The target was a KaiC-like domain-containing protein from the archaeon Methanofollis, possibly just one domain of it, and the starting design was an 87-residue minibinder.

Target sequence: MEREDRRSTGLVGLDLALEGGIPKGAVILVVGNPLNGLDLFARQFWQIEEEKSDGGTYLILDGDPLEGMIDVREKKLGQFGDLMQGERVVVDSLSTLILDHGLDAALDLIRQAQDYARREGANVLCTLYEGLHSPIEEIRLFRAADGYFELRQQIDGSEVQRKMGIFKMKGLDLPNQLVPYNITAEGLELSTTKRVV

Starting binder: SLDPRSERPFISFDHRRRRDPNARVRLRYTVGIRPASSSSALSPVEEVPTVFRSLAEAFRYLERRYPGAEVDVRDSRGQRGVYRLKR

Predicted structure:
Amino acid sequence: MEREDRRSTGLVGLDLALEGGIPKGAVILVVGNPLNGLDLFARQFWQIEEEKSDGGTYLILDGDPLEGMIDVREKKLGQFGDLMQGERVVVDSLSTLILDHGLDAALDLIRQAQDYARREGANVLCTLYEGLHSPIEEIRLFRAADGYFELRQQIDGSEVQRKMGIFKMKGLDLPNQLVPYNITAEGLELSTTKRVV
Amino acid sequence: SLDPRSERPFISFDHRRRRDPNARVRLRYTVGIRPASSSSALSPVEEVPTVFRSLAEAFRYLERRYPGAEVDVRDSRGQRGVYRLKR
Repeated sequence: MEREDRRSTGLVGLDLALEGGIPKGAVILVVGNPLNGLDLFARQFWQIEEEKSDGGTYLILDGDPLEGMIDVREKKLGQFGDLMQGERVVVDSLSTLILDHGLDAALDLIRQAQDYARREGANVLCTLYEGLHSPIEEIRLFRAADGYFELRQQIDGSEVQRKMGIFKMKGLDLPNQLVPYNITAEGLELSTTKRVV
Repeated sequence: SLDPRSERPFISFDHRRRRDPNARVRLRYTVGIRPASSSSALSPVEEVPTVFRSLAEAFRYLERRYPGAEVDVRDSRGQRGVYRLKR
């Protein structure tokens, strides 16, 4: 993947870990929960303006929509692909889609998202809840995705430590990288001291 | 090529979240060279007038000019990193 074909995530630490950003045309699965900033990460990604775009798409199944999000709780699954527009697309959450329609339906949506993203030079980010799906389901999702990130928190003594795992990113040679992050009043922040090539 | 004793490339950006949680955010990156001693005490040696829209674009610009150099990356909140440009 050429460097100029990458999209910034809005998080400088993550972009540095990804050698400039996520490859355009990639579908990324992000695993976490609200306590470790999953919803905030997805929202921040969606809110970034592209120079030549009318904006991204946020398909929300989980929770009350913010202004500009598309509430898809009452929409047919077959409509989701047609709703994708712009260069930054979010499906929140793929986990609820799996619970409602099964894993095969979610895998089909990932394939549709991949077709869309590659055709438009866009990125699609799908959220997954940690601990909700079986190991077999997780393996199949991992294999289907272009990228696979995990938000983790760990209690260490009296402190909460949070790290983002970059476990898969097609086109980049950096799997199993852990990047510390914080949740602040201003959003997610990653900081890293990073060696690259 | 750079003189590493006196010059360092930098990337500055501002991604600060707006008070309105629904506000769109436009990414902006500025690129330049500044004296290695202190950015706050000295003017930049060279500043590129182009505003870049992604970190990848800024890296590509710098890699063509300073392959293998280390780049300071900072935002207005003090969050920072160091990135080694491709050779």

The site on the target combined a charged N-terminal stretch around Arg3, helical Val12 and Leu16, the segment from Gln44 to Glu51, and a C-terminal loop around Leu190. A script chose the mutations, making each candidate from the best design so far, called the reference. Nothing was measured in a lab: all structures and outcomes were computed.

The first candidate carried p.Val82Gln in binder strand 5, where valine grazed the target's Thr192 and Lys194. The model said this strengthened the interface, and it became the reference. Glutamine brushed target Leu16 and the tail from Thr193 to Val196, while binder His15 lost contact with target Gly10. Such light touches did not explain the gain.

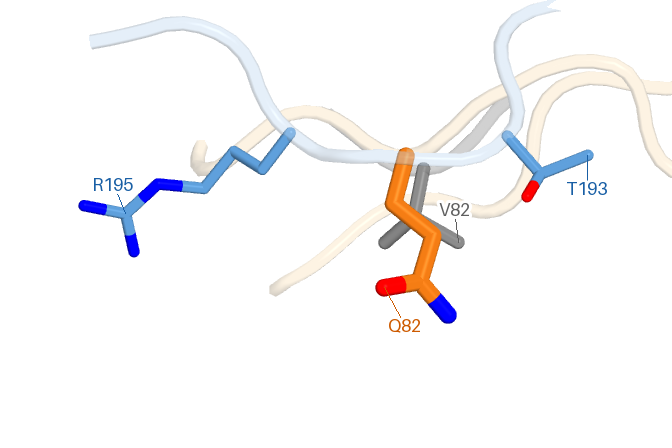
The p.Val82Gln site with target Thr193 and Arg195, showing the old side chain in gray, the new in orange and target residues in blue. The close-ups each come from a single predicted structure, whose polar contacts are dashed; some don't hold up in repeat predictions, and the text doesn't count them.

Next, p.Arg24Lys and p.Arg80Ser replaced a loop arginine skimming target Gln47 and Glu49 and a strand 5 arginine skimming target Leu16 and Leu190. Following these mutations, the predicted complex was about equally stable, and the reference stayed. Lys24 settled against Gln47 and Glu49, while Ser80 only grazed target Thr192. Neither arginine seemed essential.

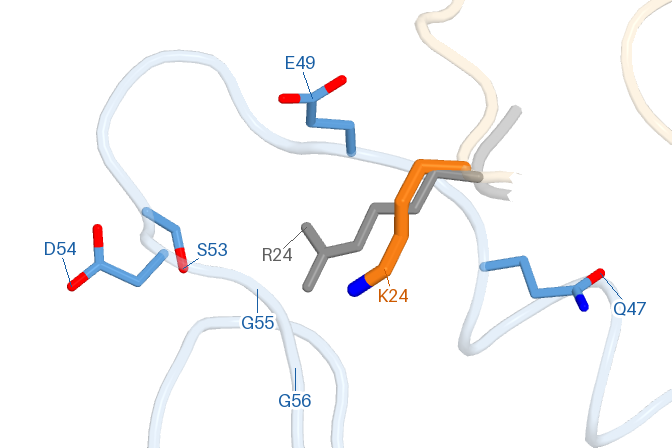
The p.Arg24Lys site with target Gln47, Glu49 and Ser53 to Gly56.

Another pair, p.Arg80Val and p.Lys86Arg, changed the same lightly engaged Arg80 and a loop lysine that lay against target Arg3 and formed a salt bridge with Glu19. Given both, the candidate was expected to surpass the reference in binding, and it took over. Arg86 kept the lysine's contacts, Val80 met target Leu190, and binder Val73 reached target Leu16. Added hydrophobic packing may have helped, though neither mutation was tested alone.

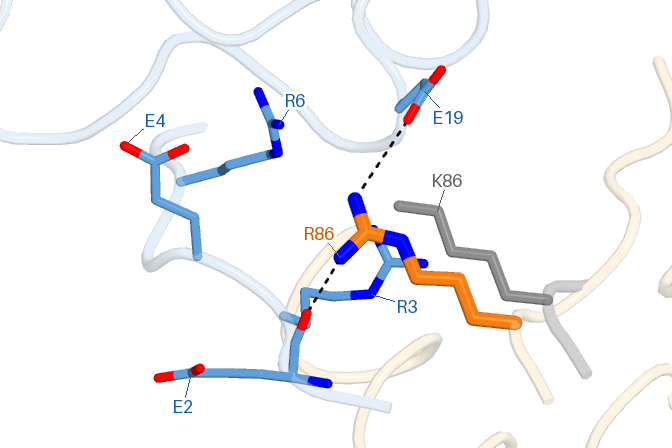
The p.Lys86Arg site with target Arg3, Arg6 and Glu19.

The mutations p.Phe13Tyr and p.Phe59Asp altered two binder rings, one in strand 1 resting on target Val12, the other in helix 1 covering target Arg3, Glu19 and Gly20. The computed call was worse. Tyr13 kept Val12 and hydrogen-bonded to target Asp15, but Asp59 touched only target Met1, and the binder shifted. A small, charged side chain was probably a poor substitute for a broad ring, although the tyrosine could have contributed.

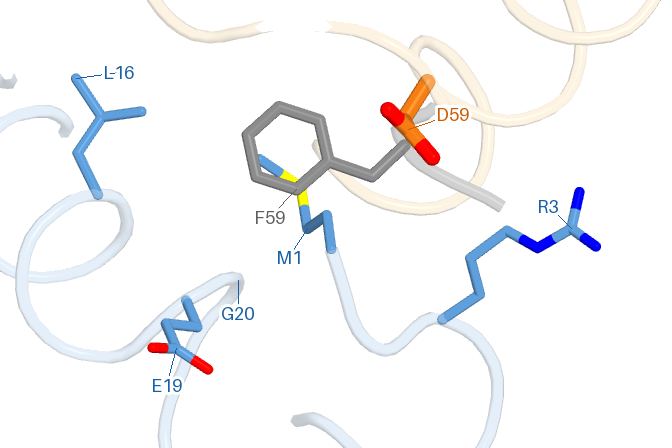
The p.Phe59Asp site with target Met1, Arg3, Leu16, Glu19 and Gly20.

Further along helix 1, p.Glu63Tyr replaced a glutamate that lay against target Arg3 in a salt bridge. By the model's reckoning, this was a far weaker binder than the reference. Tyrosine found no lasting partner, and binder Phe59 also lost Arg3. The charge pair likely helped hold that arginine against the helix.

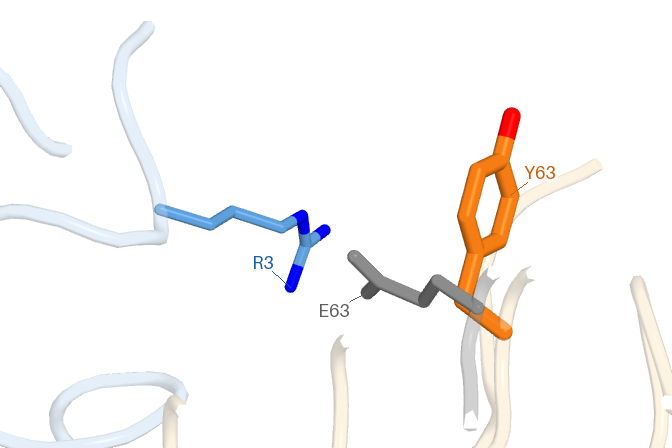
The p.Glu63Tyr site with target Arg3.

With p.Glu63Met, the same partner of target Arg3 became a flexible, uncharged residue. The model said the interface was greatly weakened. Methionine made no stable contact, and binder Phe59 traded target Arg3 and Glu19 for Leu16. Two differently shaped replacements had fared alike, pointing to the missing negative charge.

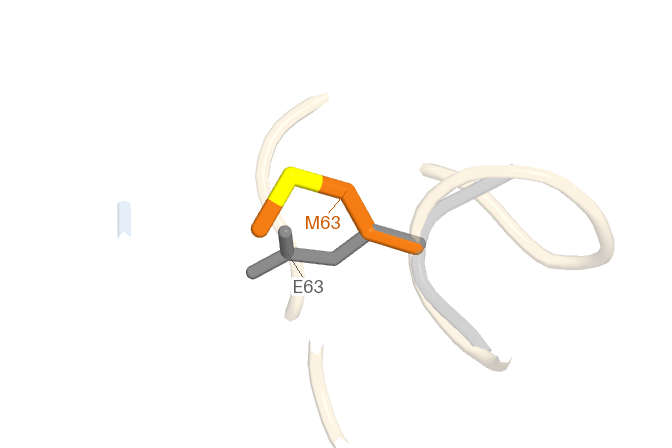
The p.Glu63Met site, with the old binder overlaid on the new pose and no target residue near enough to draw.

Then p.Arg60Glu and p.Glu63Ile changed two helix residues that held target Arg3, the first by a hydrogen bond to its backbone and the second by the salt bridge. Following this pair, the modelled complex was much less stable. Glu60 leaned on Arg3, but Ile63 had no persistent contact. An acid one helical turn away apparently could not stand in for Glu63.

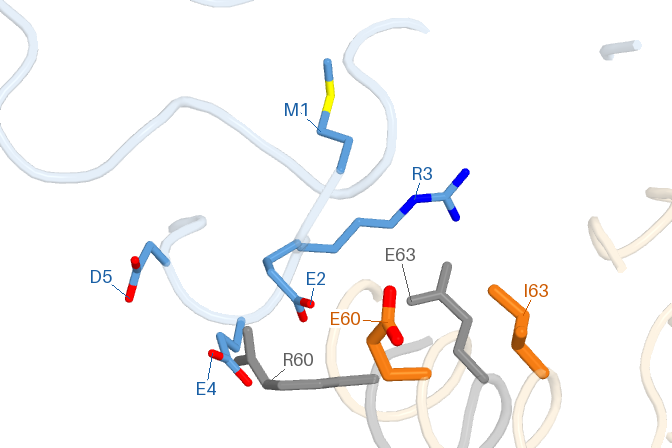
The p.Arg60Glu and p.Glu63Ile sites with target Met1 to Asp5.

In the next candidate, p.Phe13Leu replaced the ring on target Val12, and p.Arg17Gly removed a loop side chain lying against target Gln44 and Glu186. Given these changes, binding was expected to fall short of the reference. Leucine still reached Val12, whereas glycine made no consistent contact. Lost surface at either position, or a floppier loop, could have been responsible.

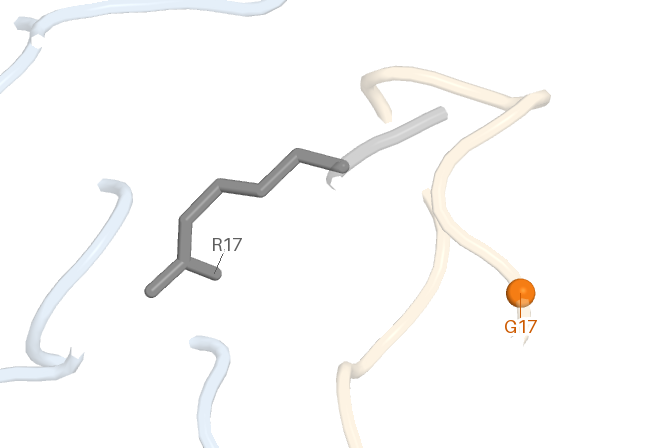
The p.Arg17Gly site, with the old binder superimposed on the new pose and no target residue within drawing range.

The pairing of p.Phe59Ser and p.Arg87Val changed the ring over target Arg3, Glu19 and Gly20, along with the binder's terminal residue, which had no regular partner. The prediction came out worse. Neither new residue engaged the target, and binder Tyr83 lost its hydrogen bond to Arg3. Removing the ring seemed the likelier cause, consistent with the earlier aspartate candidate.

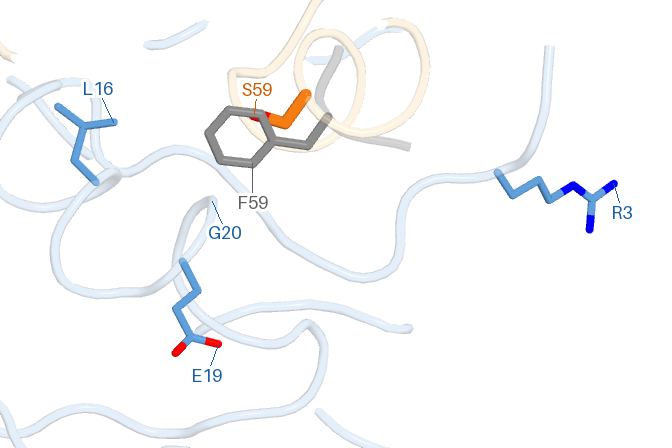
The p.Phe59Ser site with target Arg3, Leu16, Glu19 and Gly20.

In binder strand 2, p.Leu27Gly and p.Tyr29Leu replaced a leucine nestled against target Ile48 and a tyrosine brushing target Ser8, Val12 and Asp15. By the model's reckoning, this candidate bound far more weakly. Both positions fell out of contact, and the backbone of binder Leu55 lost its hydrogen bond to Ser8. Glycine offers little packing and is a poor strand former, so the sheet itself may have suffered, but the two effects were not separated.

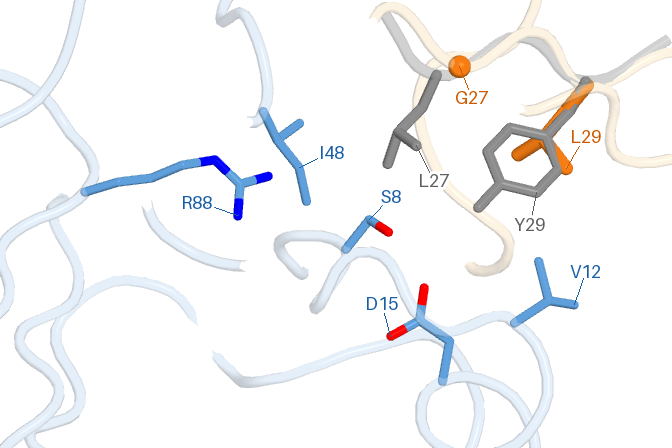
The p.Leu27Gly and p.Tyr29Leu sites with target Ser8, Val12, Asp15 and Ile48.

Two loop mutations, p.Arg19Gly and p.Arg24Ala, removed an arginine salt-bridged to target Glu186 and another resting on target Glu49. The model said the interface held up about equally well, so the reference stood. Gly19 hydrogen-bonded to Glu186 through its backbone, and Ala24 still met Glu49. Keeping both partners may have made the long side chains dispensable.

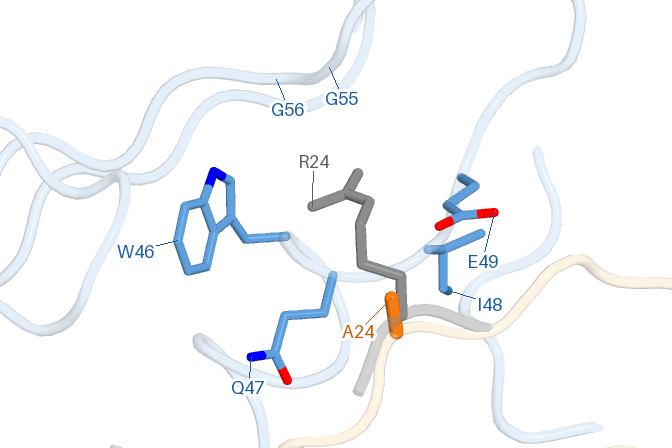
The p.Arg24Ala site with target Trp46 to Glu49, Gly55 and Gly56.

On its own, p.Arg60Glu reversed the charge of the residue hydrogen-bonded to the backbone of target Arg3. Following the swap, the complex was predicted to be about as stable, and the reference was retained. Glu60 sat near the like-charged target Glu4 at no evident cost. This implicated p.Glu63Ile in the large drop when the two were combined.

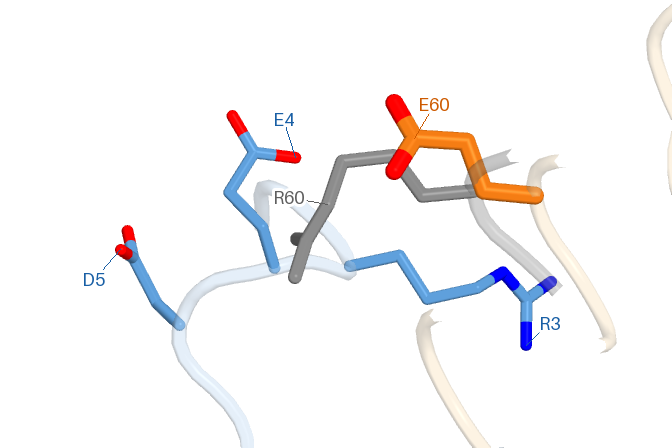
The p.Arg60Glu site with target Arg3, Glu4 and Asp5.

Next came p.His15Tyr and p.Val25Ile. The strand 1 histidine only grazed target Val12, while the loop valine made backbone-to-backbone hydrogen bonds with target Gln47 and Glu49. Given the pair, the candidate was expected to outdo the reference in binding, and both mutations were carried forward. Ile25 kept those bonds and added packing against target Gln44, Gln47, Ile48 and Leu190. Binder Tyr15 and Phe13 also reached Leu190. Together, the larger side chains seemed to build a hydrophobic cluster around that leucine.

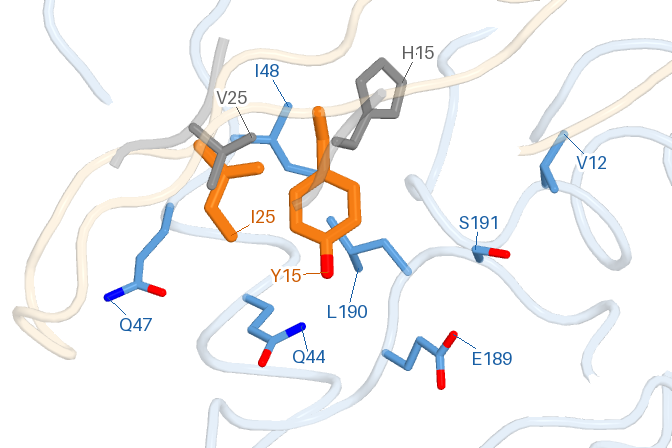
The p.Val25Ile and p.His15Tyr sites with target Val12, Gln44, Gln47, Ile48 and Leu190.

The single mutation p.Phe13Ile replaced a ring that now spanned target Gly10, Val12, Leu190 and Ser191. The model's call was worse. Isoleucine retained only Val12, and binder Tyr15 and Ile25 both lost Leu190. The ring's reach probably supported the whole cluster, which hydrophobicity alone could not do.

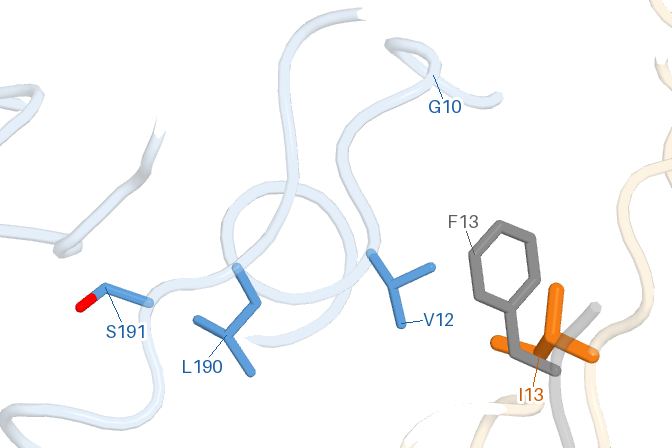
The p.Phe13Ile site with target Gly10, Val12, Leu190 and Ser191.

With p.Ile25Gln and p.Gln79Leu, the changes fell on the isoleucine tucked among target Gln44, Gln47, Ile48 and Leu190, and on an unengaged strand 5 glutamine. The model reckoned this a weaker binder than the reference. Gln25 kept the backbone bonds but lost the packing, and binder Phe13 came away from Leu190. Leu79 picked up target Val196, apparently too little to offset a polar residue in the cluster.

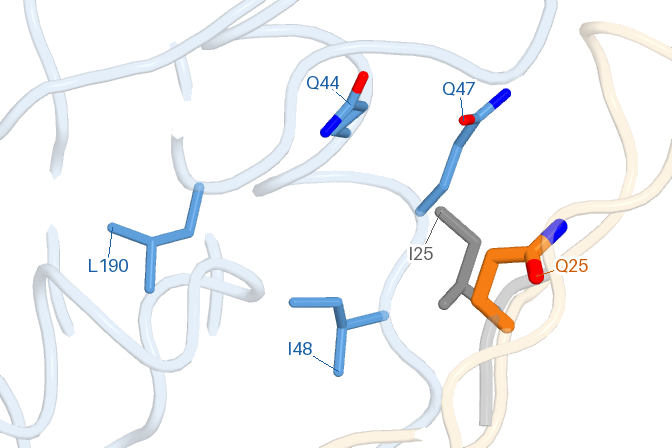
The p.Ile25Gln site with target Gln44, Gln47, Ile48 and Leu190.

The mutations p.Val80Arg and p.Gln82Val restored two starting residues, where Val80 now rested on target Val12 and Gln82 brushed target Leu16. Following the reversal, the computed complex was far less stable. Arg80 merely skimmed the target's tail, Val82 met target Arg195, and the binder shifted, with its Phe13 and Tyr15 leaving target Leu190. The two strand 5 positions may together have helped seat the cluster.

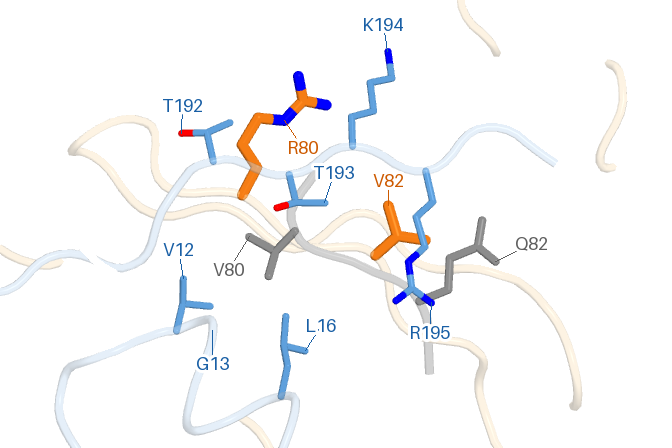
The p.Val80Arg and p.Gln82Val sites with target Val12, Leu16 and Thr192 to Arg195.

The best design overall carried p.His15Tyr, p.Val25Ile, p.Arg80Val, p.Val82Gln and p.Lys86Arg. It was predicted to bind far better than the starting design, with a confidently modelled interface.

Final binder: SLDPRSERPFISFDYRRRRDPNARIRLRYTVGIRPASSSSALSPVEEVPTVFRSLAEAFRYLERRYPGAEVDVRDSRGQVGQYRLRR

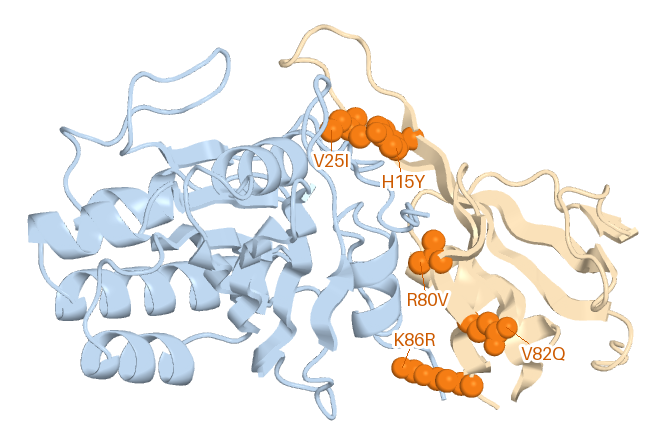
The whole final complex, with the target in pale blue, the binder in pale orange and side chains that differ from the start as orange spheres.

Against this target, the predictions favored a binder with two anchors. One held target Arg3, using glutamate at binder position 63 and, on the evidence of paired mutations, phenylalanine at 59. The other covered target Val12, Ile48 and Leu190, using aromatic rings at binder positions 13 and 15 and aliphatic side chains at 25, 27 and 80, with the backbone of 25 bonded to target Gln47 and Glu49. Glutamine was preferred to valine at binder position 82, and the binder's Arg17, Tyr29 and Arg86 seemed worth keeping, though none was tested alone. Binder positions 19, 24 and 60 tolerated the changes tried. The predictions argued against uncharged residues at 63, smaller replacements for the rings at 13 and 59, stripping down strand 2, and placing polar or long charged side chains in the hydrophobic cluster.